Side-chain replacements in a minibinder against an Opitutaceae protein

The target is the organic solvent tolerance-like N-terminal domain-containing protein from Opitutaceae.

Target sequence: MKFLLRLLPFLCALGLGAAEPASTRTPVSNFKLPTFTNEGHRSMLLQGTEALVGPDRVELTGMNLSIFTGDRRNLVETIILSPVAVADLETDVISGKDTVRFIRDDLEITGSDWRYDHRQKKVSIARQSRVVFQAQMPDLLK

Starting binder sequence: MSDDKKRKIIVKFRFPDGFEVELEAKNGEDADVIFLDGDKRLRLRPNQPAGTVEKFTYKSSDGSIVVTIEASYKNEDD

Backbone model:
């Protein structure tokens, strides 16, 4: 991934109206970035309806981050949704200042000013947070 | 502890699979934790002295949810 994306800045021709081009970013529609465990099972799928892809980061609109079980089931375990996000490809940190919706089978979290650290499996929400635990009660779920 | 500073609460949730959630609520901001299995609610308010730490485990009635919850009360500038 990063190797191919770093080749794209070479195509940003010199003389496109600026003495020094800003960071080179490539627009992509329907962006998808899958990752896998060492055993070959799905780990994450980072999606955006629109993306600006740079060498070390991706700026996303309409973000959908799916986190998988990481085993043979290859099932979605957690979904994180936000209208605007930035993924740091060097640290595996995804963050945003706008709203976020975090969904697991047993809980939903909403709020704003958020950060997800995939290496630590940690979500941080700094503003307007609301957590709803939807317990699987025998009377309600069975 | 409550000198002329505004307070905040930081709440950490730790799940058995190692997943963690950290929430922050400042004085004057709304933040809620709701447990639907008993119509229980925990409102995240910085209503304890700075330095206070509360820790408990929530277990749902069917055992499907087990989470350790730690609330830390701090001054906003900390």
């Amino acid at each position: 991934m990063k190797f191919l994306l770093r080749l794209l800045p070479f195509l940003c021709a010199l003389g496109l109206g600026a003495a020094e081009p800003a960071s080179t970013r490539t627009p992509v529609s329907n962006f998808k970035l899958p990752t896998f465990t060492n055993e070959g099972h799905r780990s994450m799928l980072l999606q955006g309806t629109e993306a600006l892809v740079g060498p070390d980061r991706v700026e996303l609109t309409g973000m959908n981050l799916s986190i998988f079980t990481g085993d043979r089931r290859n099932l979605v375990e957690t979904i994180i949704l936000s209208p605007v996000a930035v993924a740091d490809l060097e640290t595996d940190v995804i963050s945003g200042k706008d709203t976020v919706r975090f969904i697991r089978d047993d809980l939903e979290i909403t709020g704003s000013d958020w950060r997800y650290d995939h290496r630590q499996k940690k979500v941080s929400i700094a503003r307007q947070s609301r957590v709803v635990f939807q317990a699987q009660m025998p009377d309600l779920l069975k | 502890m409550s000198d002329d500073k505004k307070r905040k609460i930081i709440v950490k949730f730790r799940f058995p699979d190692g997943f963690e959630v950290e929430l922050e609520a400042k004085n004057g901001e709304d933040a809620d934790v709701i447990f639907l299995d008993g119509d229980k609610r925990l409102r995240l308010r910085p209503n304890q002295p700075a330095g206070t730490v509360e820790k408990f485990t929530y277990k749902s009635s069917d055992g499907s949810i087990v989470v350790t919850i730690e609330a830390s009360y701090k001054n906003e500038d900390d």

Every structure here is a prediction, and every outcome is computed rather than measured.

The first trial makes the replacement G38R in a binder loop, where glycine has no lasting contact with the target. The design ranks better and becomes the current lead. Arginine finds no steady partner either, so the contacts do not explain the gain.

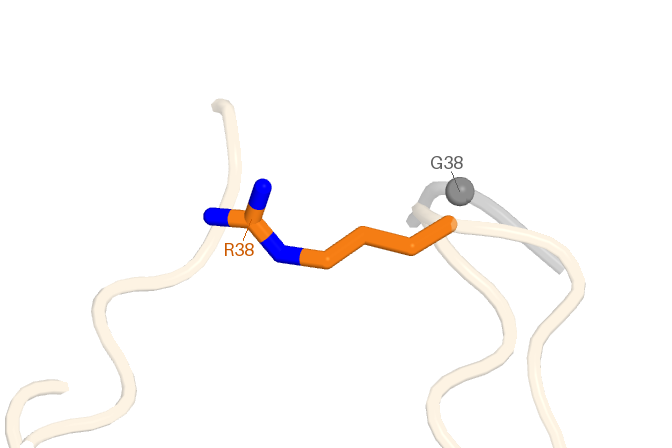
G38R, with no target residue near enough to draw; close-ups show old side chains in gray, new ones in orange and target residues in blue. Each close-up shows one of several predicted models, with close polar atoms joined by dashes; some don't hold up in repeat predictions, and the text doesn't count them.

The second trial pairs E24D with F35M. Binder E24, in strand 2, forms a backbone hydrogen bond with target I125 and rests on A126, while binder F35, in strand 3, lies against target F133. The pair ranks worse. These contacts all persist, so the cost may lie in a subtler change, such as exchanging ring-to-ring packing for a flexible methionine.

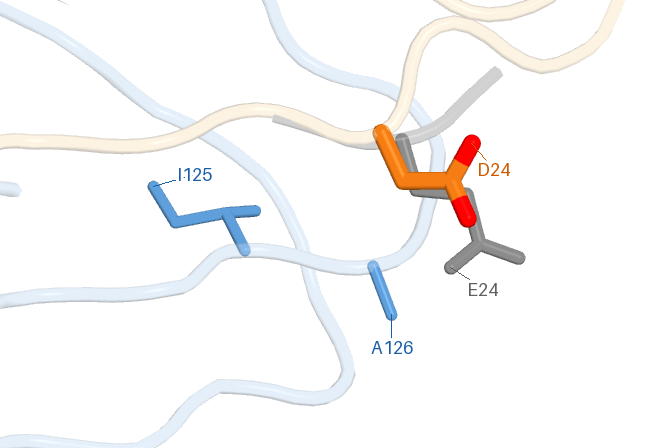
E24D beside target I125 and A126.

Next come I9V, at a strand 1 position out of contact with the target, and I65L, at a loop position touching target D106 and F133. The ranking is essentially unchanged, and the current lead stays. Leucine keeps both partners, suggesting that either aliphatic shape fits there.

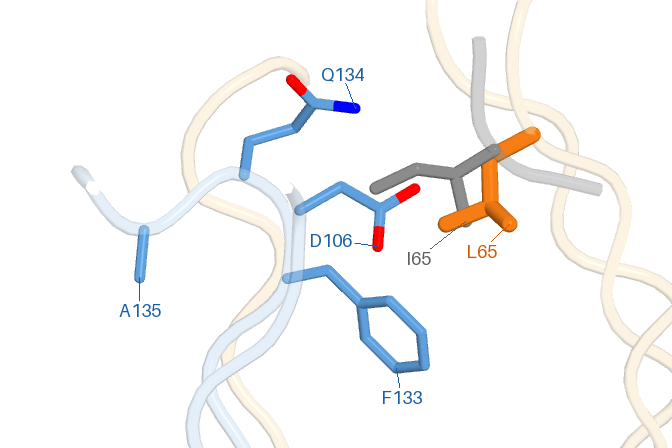
I65L with target D106, F133, Q134 and A135.

D30Q and S64F alter binder loop residues that only graze the target, the former at Q128 and S129 and the latter at D106. This design ranks worse. Neither new side chain settles on the target, and binder V33 loses target F133. An unburied phenylalanine may be a liability, though the trial cannot separate the replacements.

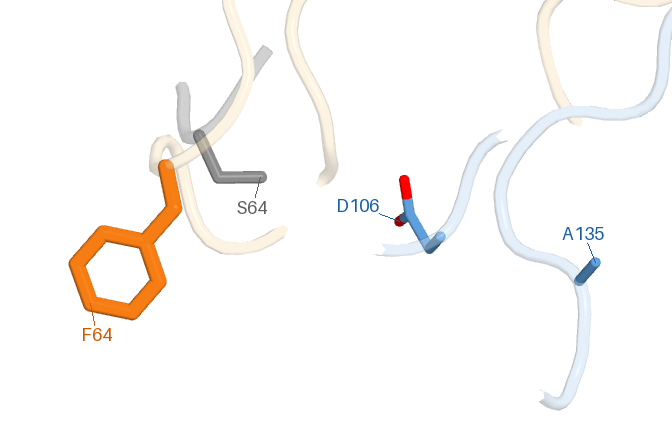
S64F near target D106 and A135.

The fifth trial combines D17E and F35V. Binder loop residue D17 forms a salt bridge with target R104, close to the like-charged E77, and binder F35 meets target F133. The result ranks far worse. Glutamate keeps the bridge, but valine scarcely reaches target V131 and F133, and binder V33 again loses F133. Thinner packing around that ring is a plausible cause.

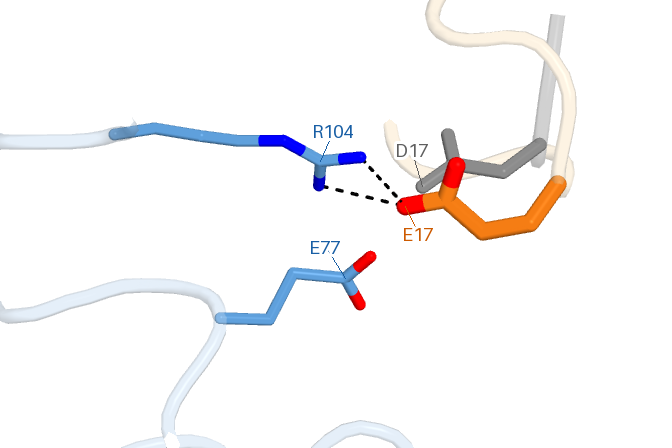
D17E with target E77 and R104.

F19L and V33I follow. Binder F19, in strand 2, contacts target F102, R104, Y116, K121 and V123, and binder V33, in strand 3, contacts target V131 and F133. Ranking better, this design becomes the current lead. L19 retains target F102 and R104, and I33 retains target F133. Binder F15 now reaches F133 too, and binder D32 forms a salt bridge with target R130. The resized side chains may seat the strands more comfortably, but neither can be credited alone.

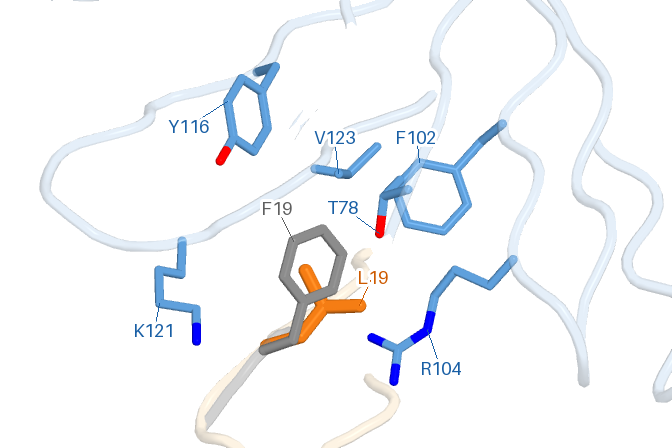
F19L among target F102, R104, Y116, K121 and V123.

The seventh trial changes binder loops with E29A and L36D. E29 forms a salt bridge with target R127, while L36 touches target V132 and Q134 and bonds to the backbone of F133. The design ranks far worse. Alanine gives up the bridge, and aspartate keeps the backbone bond but sets a charge against the nonpolar target V132. Either could be costly.

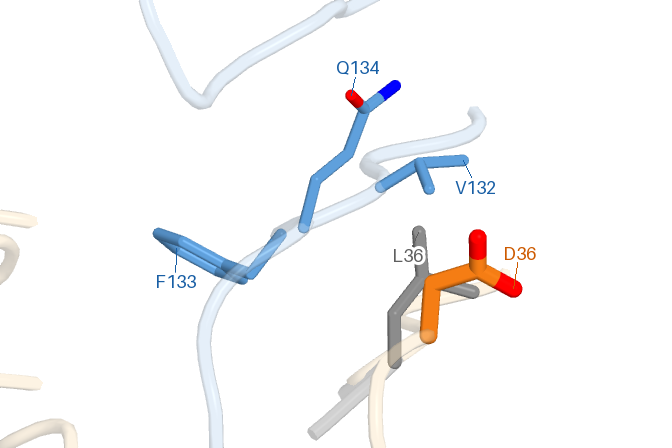
L36D with target V132, F133 and Q134.

E24F and E29W put aromatic rings in place of the binder glutamates that meet target A126 and R127. This pair ranks far worse than the current lead. F24 preserves the contacts at its position, whereas W29 loses the salt bridge and merely brushes target S129. The missing bridge, shared with the previous trial, is a likely contributor.

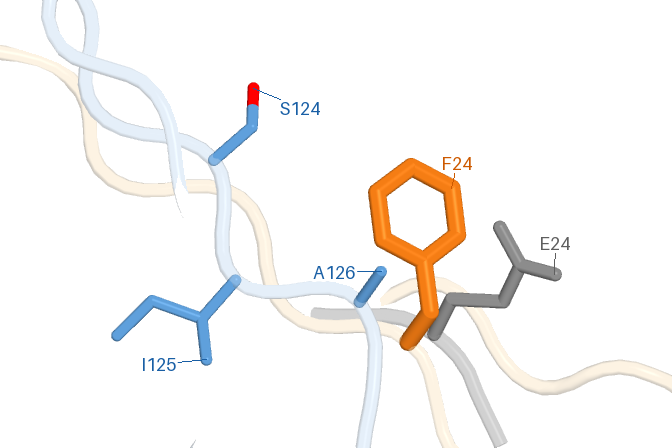
E24F beside target S124, I125 and A126.

E20I and V21D change neighbors in binder strand 2. E20 pairs with the backbone of target K121 and V123 and lies along K122, while binder V21 has packed against target I109. The variant ranks far worse. I20 loses steady contact, D21 forms a salt bridge with target R104, and binder E22 loses its bonds to target K122 and I125. A charge on the hydrophobic face may have disrupted the strand pairing.

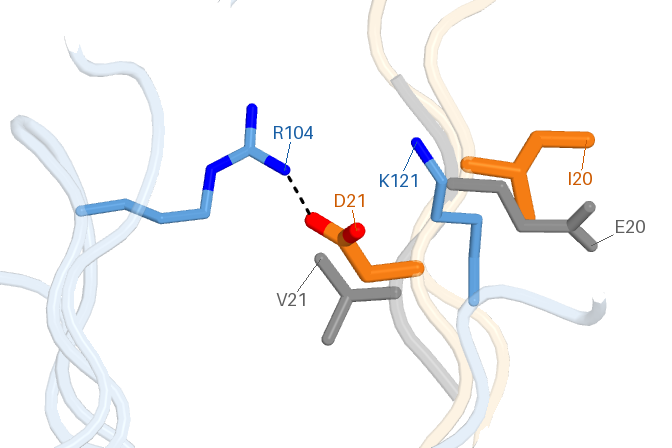
E20I and V21D with target R104 and K121, the old binder overlaid on the new pose.

The tenth trial makes D17N and D30I. Binder D17 bridges to target R104 near E77 and has a backbone hydrogen bond to K121, while binder D30 skims target S129. The design ranks worse. N17 hydrogen-bonds to target E77 but gives up the salt bridge, I30 stays peripheral, and binder D32 loses its bridge to target R130. Relieving charge repulsion may not repay the lost ion pairs.

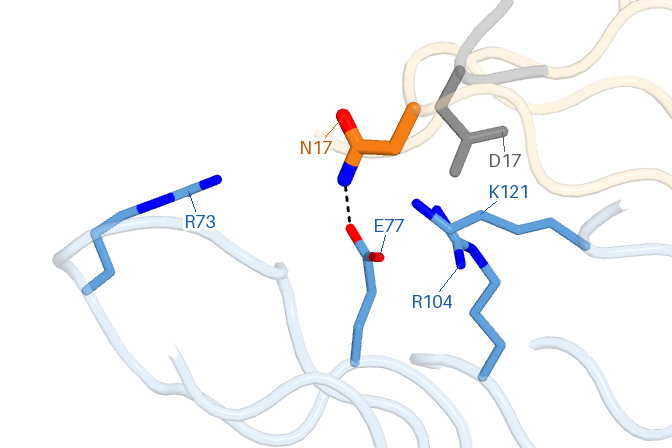
D17N with target R73, E77, R104 and K121.

R14T is tried alone, at a binder strand 1 position with no regular target partner. It ranks about level with the current lead and is not kept. Threonine also stays off the target, consistent with a position that matters little to recognition.

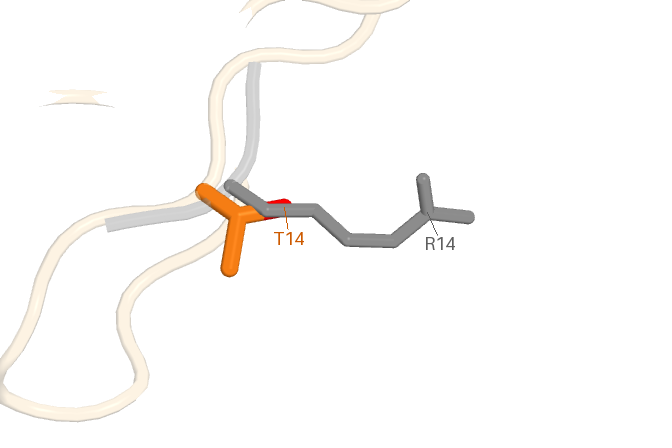
R14T, with no target residue near enough to draw.

E20I returns with D62F. Binder E20 lies along target K122, and binder loop residue D62 grazes target A135 and Q136. Together they rank far worse. This time I20 keeps its backbone bonds and packing, and F62 meets target D105. Removing an acid beside a lysine may hurt, as may placing a ring against an aspartate.

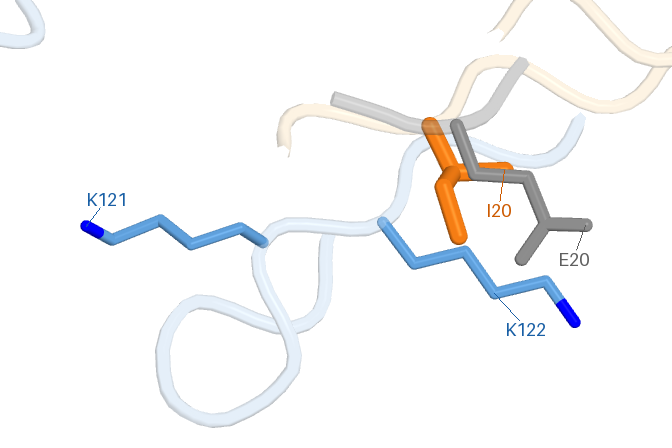
E20I beside target K121 and K122.

E22A shortens a binder strand 2 residue that forms a salt bridge with target K122 and backbone bonds with V123 and I125. It ranks worse. The backbone bonds survive, but the bridge and the packing against K122 vanish. As a lone replacement, it suggests that this side chain adds something beyond strand pairing.

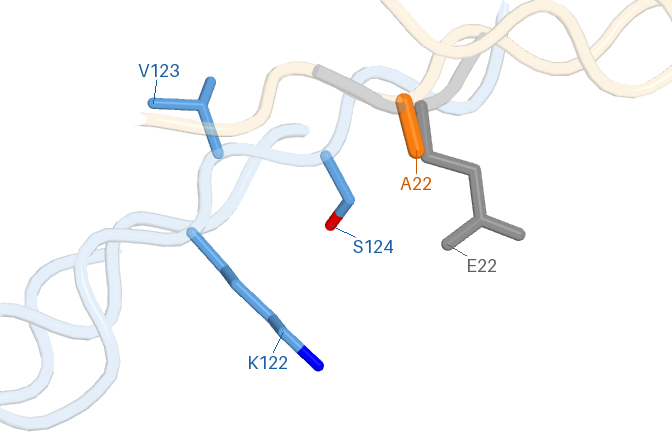
E22A with target K122, V123 and S124.

A31Q lengthens a binder strand 3 residue that lightly touches target S129. The result ranks far worse. Glutamine gains a hydrogen bond to S129, but binder D32 loses its backbone bond to that residue, and binder L23 loses target V131. The larger side chain probably crowds the paired strands.

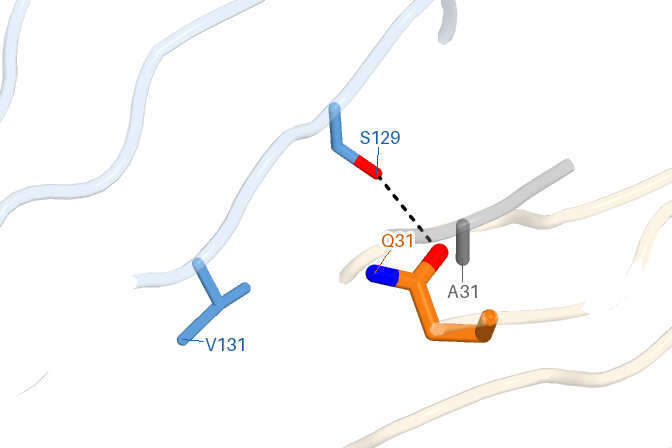
A31Q with target S129 and V131.

The fifteenth trial joins D62G, at the loop position skimming target A135 and Q136, with I69L, at a strand 6 position lacking steady target contact. The combination ranks worse. Neither new residue engages the target, so direct contacts explain little. A looser loop or altered internal packing is possible.

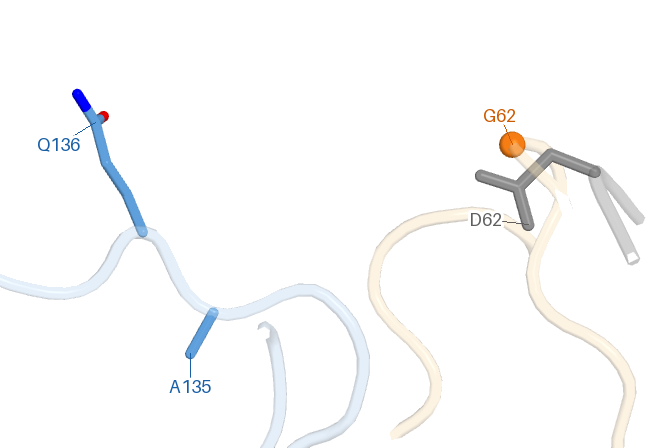
D62G near target A135 and Q136.

R14T is now paired with F15L in binder strand 1, where R14 has no target partner and F15 touches target L107 and F133. The design ranks better, and both replacements enter the current lead. L15 lies against target R104 and L107, while binder L19 gains target K121 and binder V21 gains target V123. Since R14T alone made no clear difference, F15L is the likelier cause, perhaps by letting strand 2 settle closer.

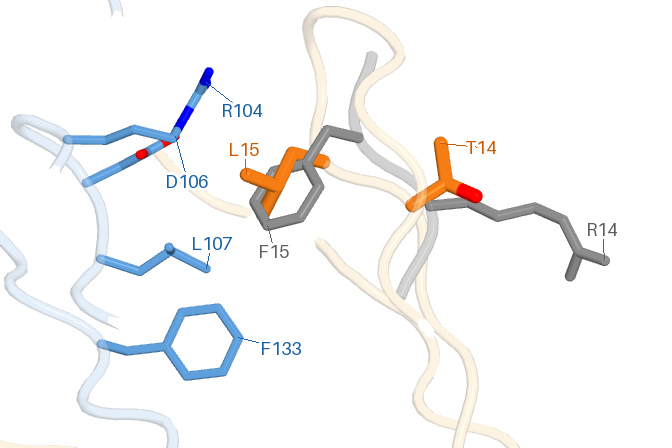
F15L and R14T with target R104, D106, L107 and F133.

E24S and D32T come next. Binder E24 rests on target A126, and binder D32 bridges to target R130 while pairing with the backbone of S129 and V131. The ranking hardly moves, and neither is kept. The backbone bonds remain, S24 hydrogen-bonds to the backbone of target A126, and the R130 bridge disappears. That bridge appears dispensable or compensated.

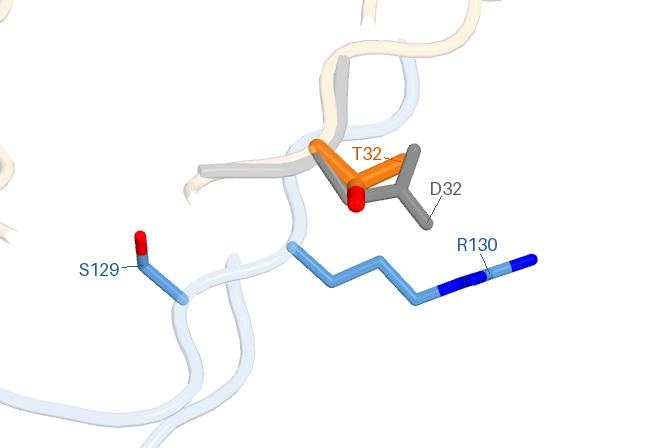
D32T beside target S129 and R130.

D62E extends a binder loop residue that has no steady target contact in the current lead. It ranks worse. Glutamate also stays clear, but contacts shift elsewhere: binder I65 and V67 leave target F133, and binder F56 meets it. The effect is probably indirect, through the shape of this loop.

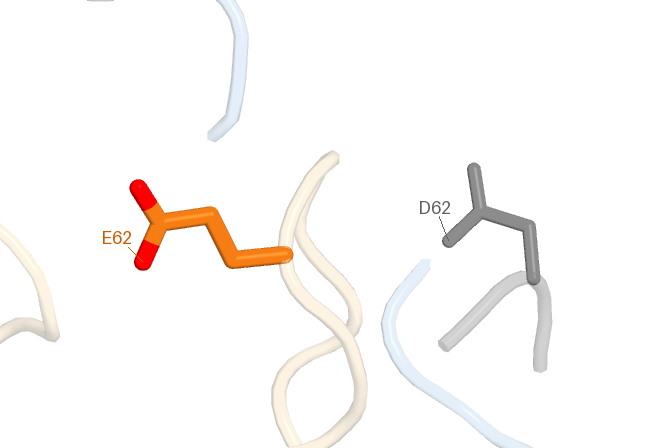
D62E, with the old binder overlaid on the new pose and no target residue near enough to draw.

D30T and D32T replace the binder aspartates that graze target S129 and bridge to target R130, respectively. The design ranks about the same, leaving the current lead in place. T30 remains marginal, and T32 keeps the backbone bonds without the bridge, again suggesting that backbone pairing matters more here than charge.

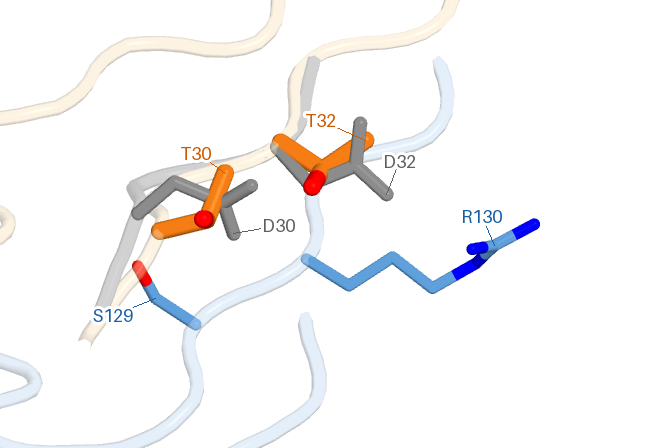
D32T and D30T with target S129 and R130.

The best design overall carries R14T, F15L, F19L, V33I and G38R. It ranks far better than the start, and its interface is predicted with confidence.

Final binder sequence: MSDDKKRKIIVKFTLPDGLEVELEAKNGEDADIIFLDRDKRLRLRPNQPAGTVEKFTYKSSDGSIVVTIEASYKNEDD

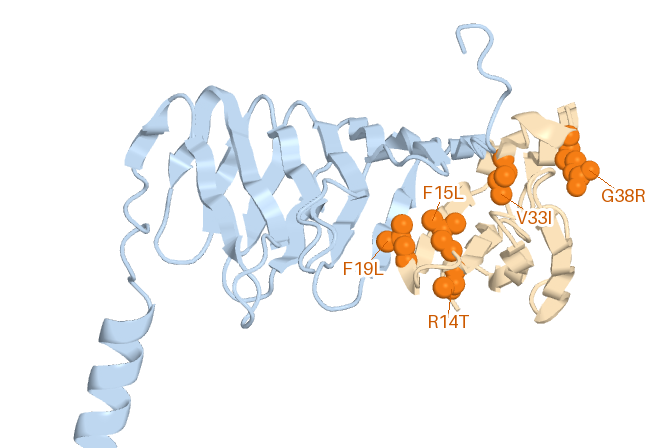
The final complex, with the target pale blue, the binder pale orange and side chains that differ from the start as orange spheres.

The predictions favor a binder that pairs backbone to backbone with two target strands: binder positions 20, 22 and 24 along target K121 to I125, and binder positions 32, 34 and 36 along target S129 to F133. Between them, they favor hydrophobic side chains over target F102, L107, I109, V123, V131 and F133. Binder L15, L19, V21, L23 and I33 supply aliphatic packing, while binder F13, F35, Y58, I65 and V67 gather around target F133. Larger is not always better, since the best design has leucines at 15 and 19, although both designs that replace F35 rank lower.

Around this core, the predictions favor binder E22 against target K122. On the less certain evidence of paired replacements, they also favor acids at binder positions 17, 20 and 29, near target R104, K122 and R127, and a nonpolar residue at binder position 36. Binder position 32 tolerates threonine, while position 31 is best left small and position 62 left as aspartate. The changes to avoid appear to be charges against hydrophobic surfaces, thinner packing on target F133, and new side-chain bonds gained at the expense of backbone pairing.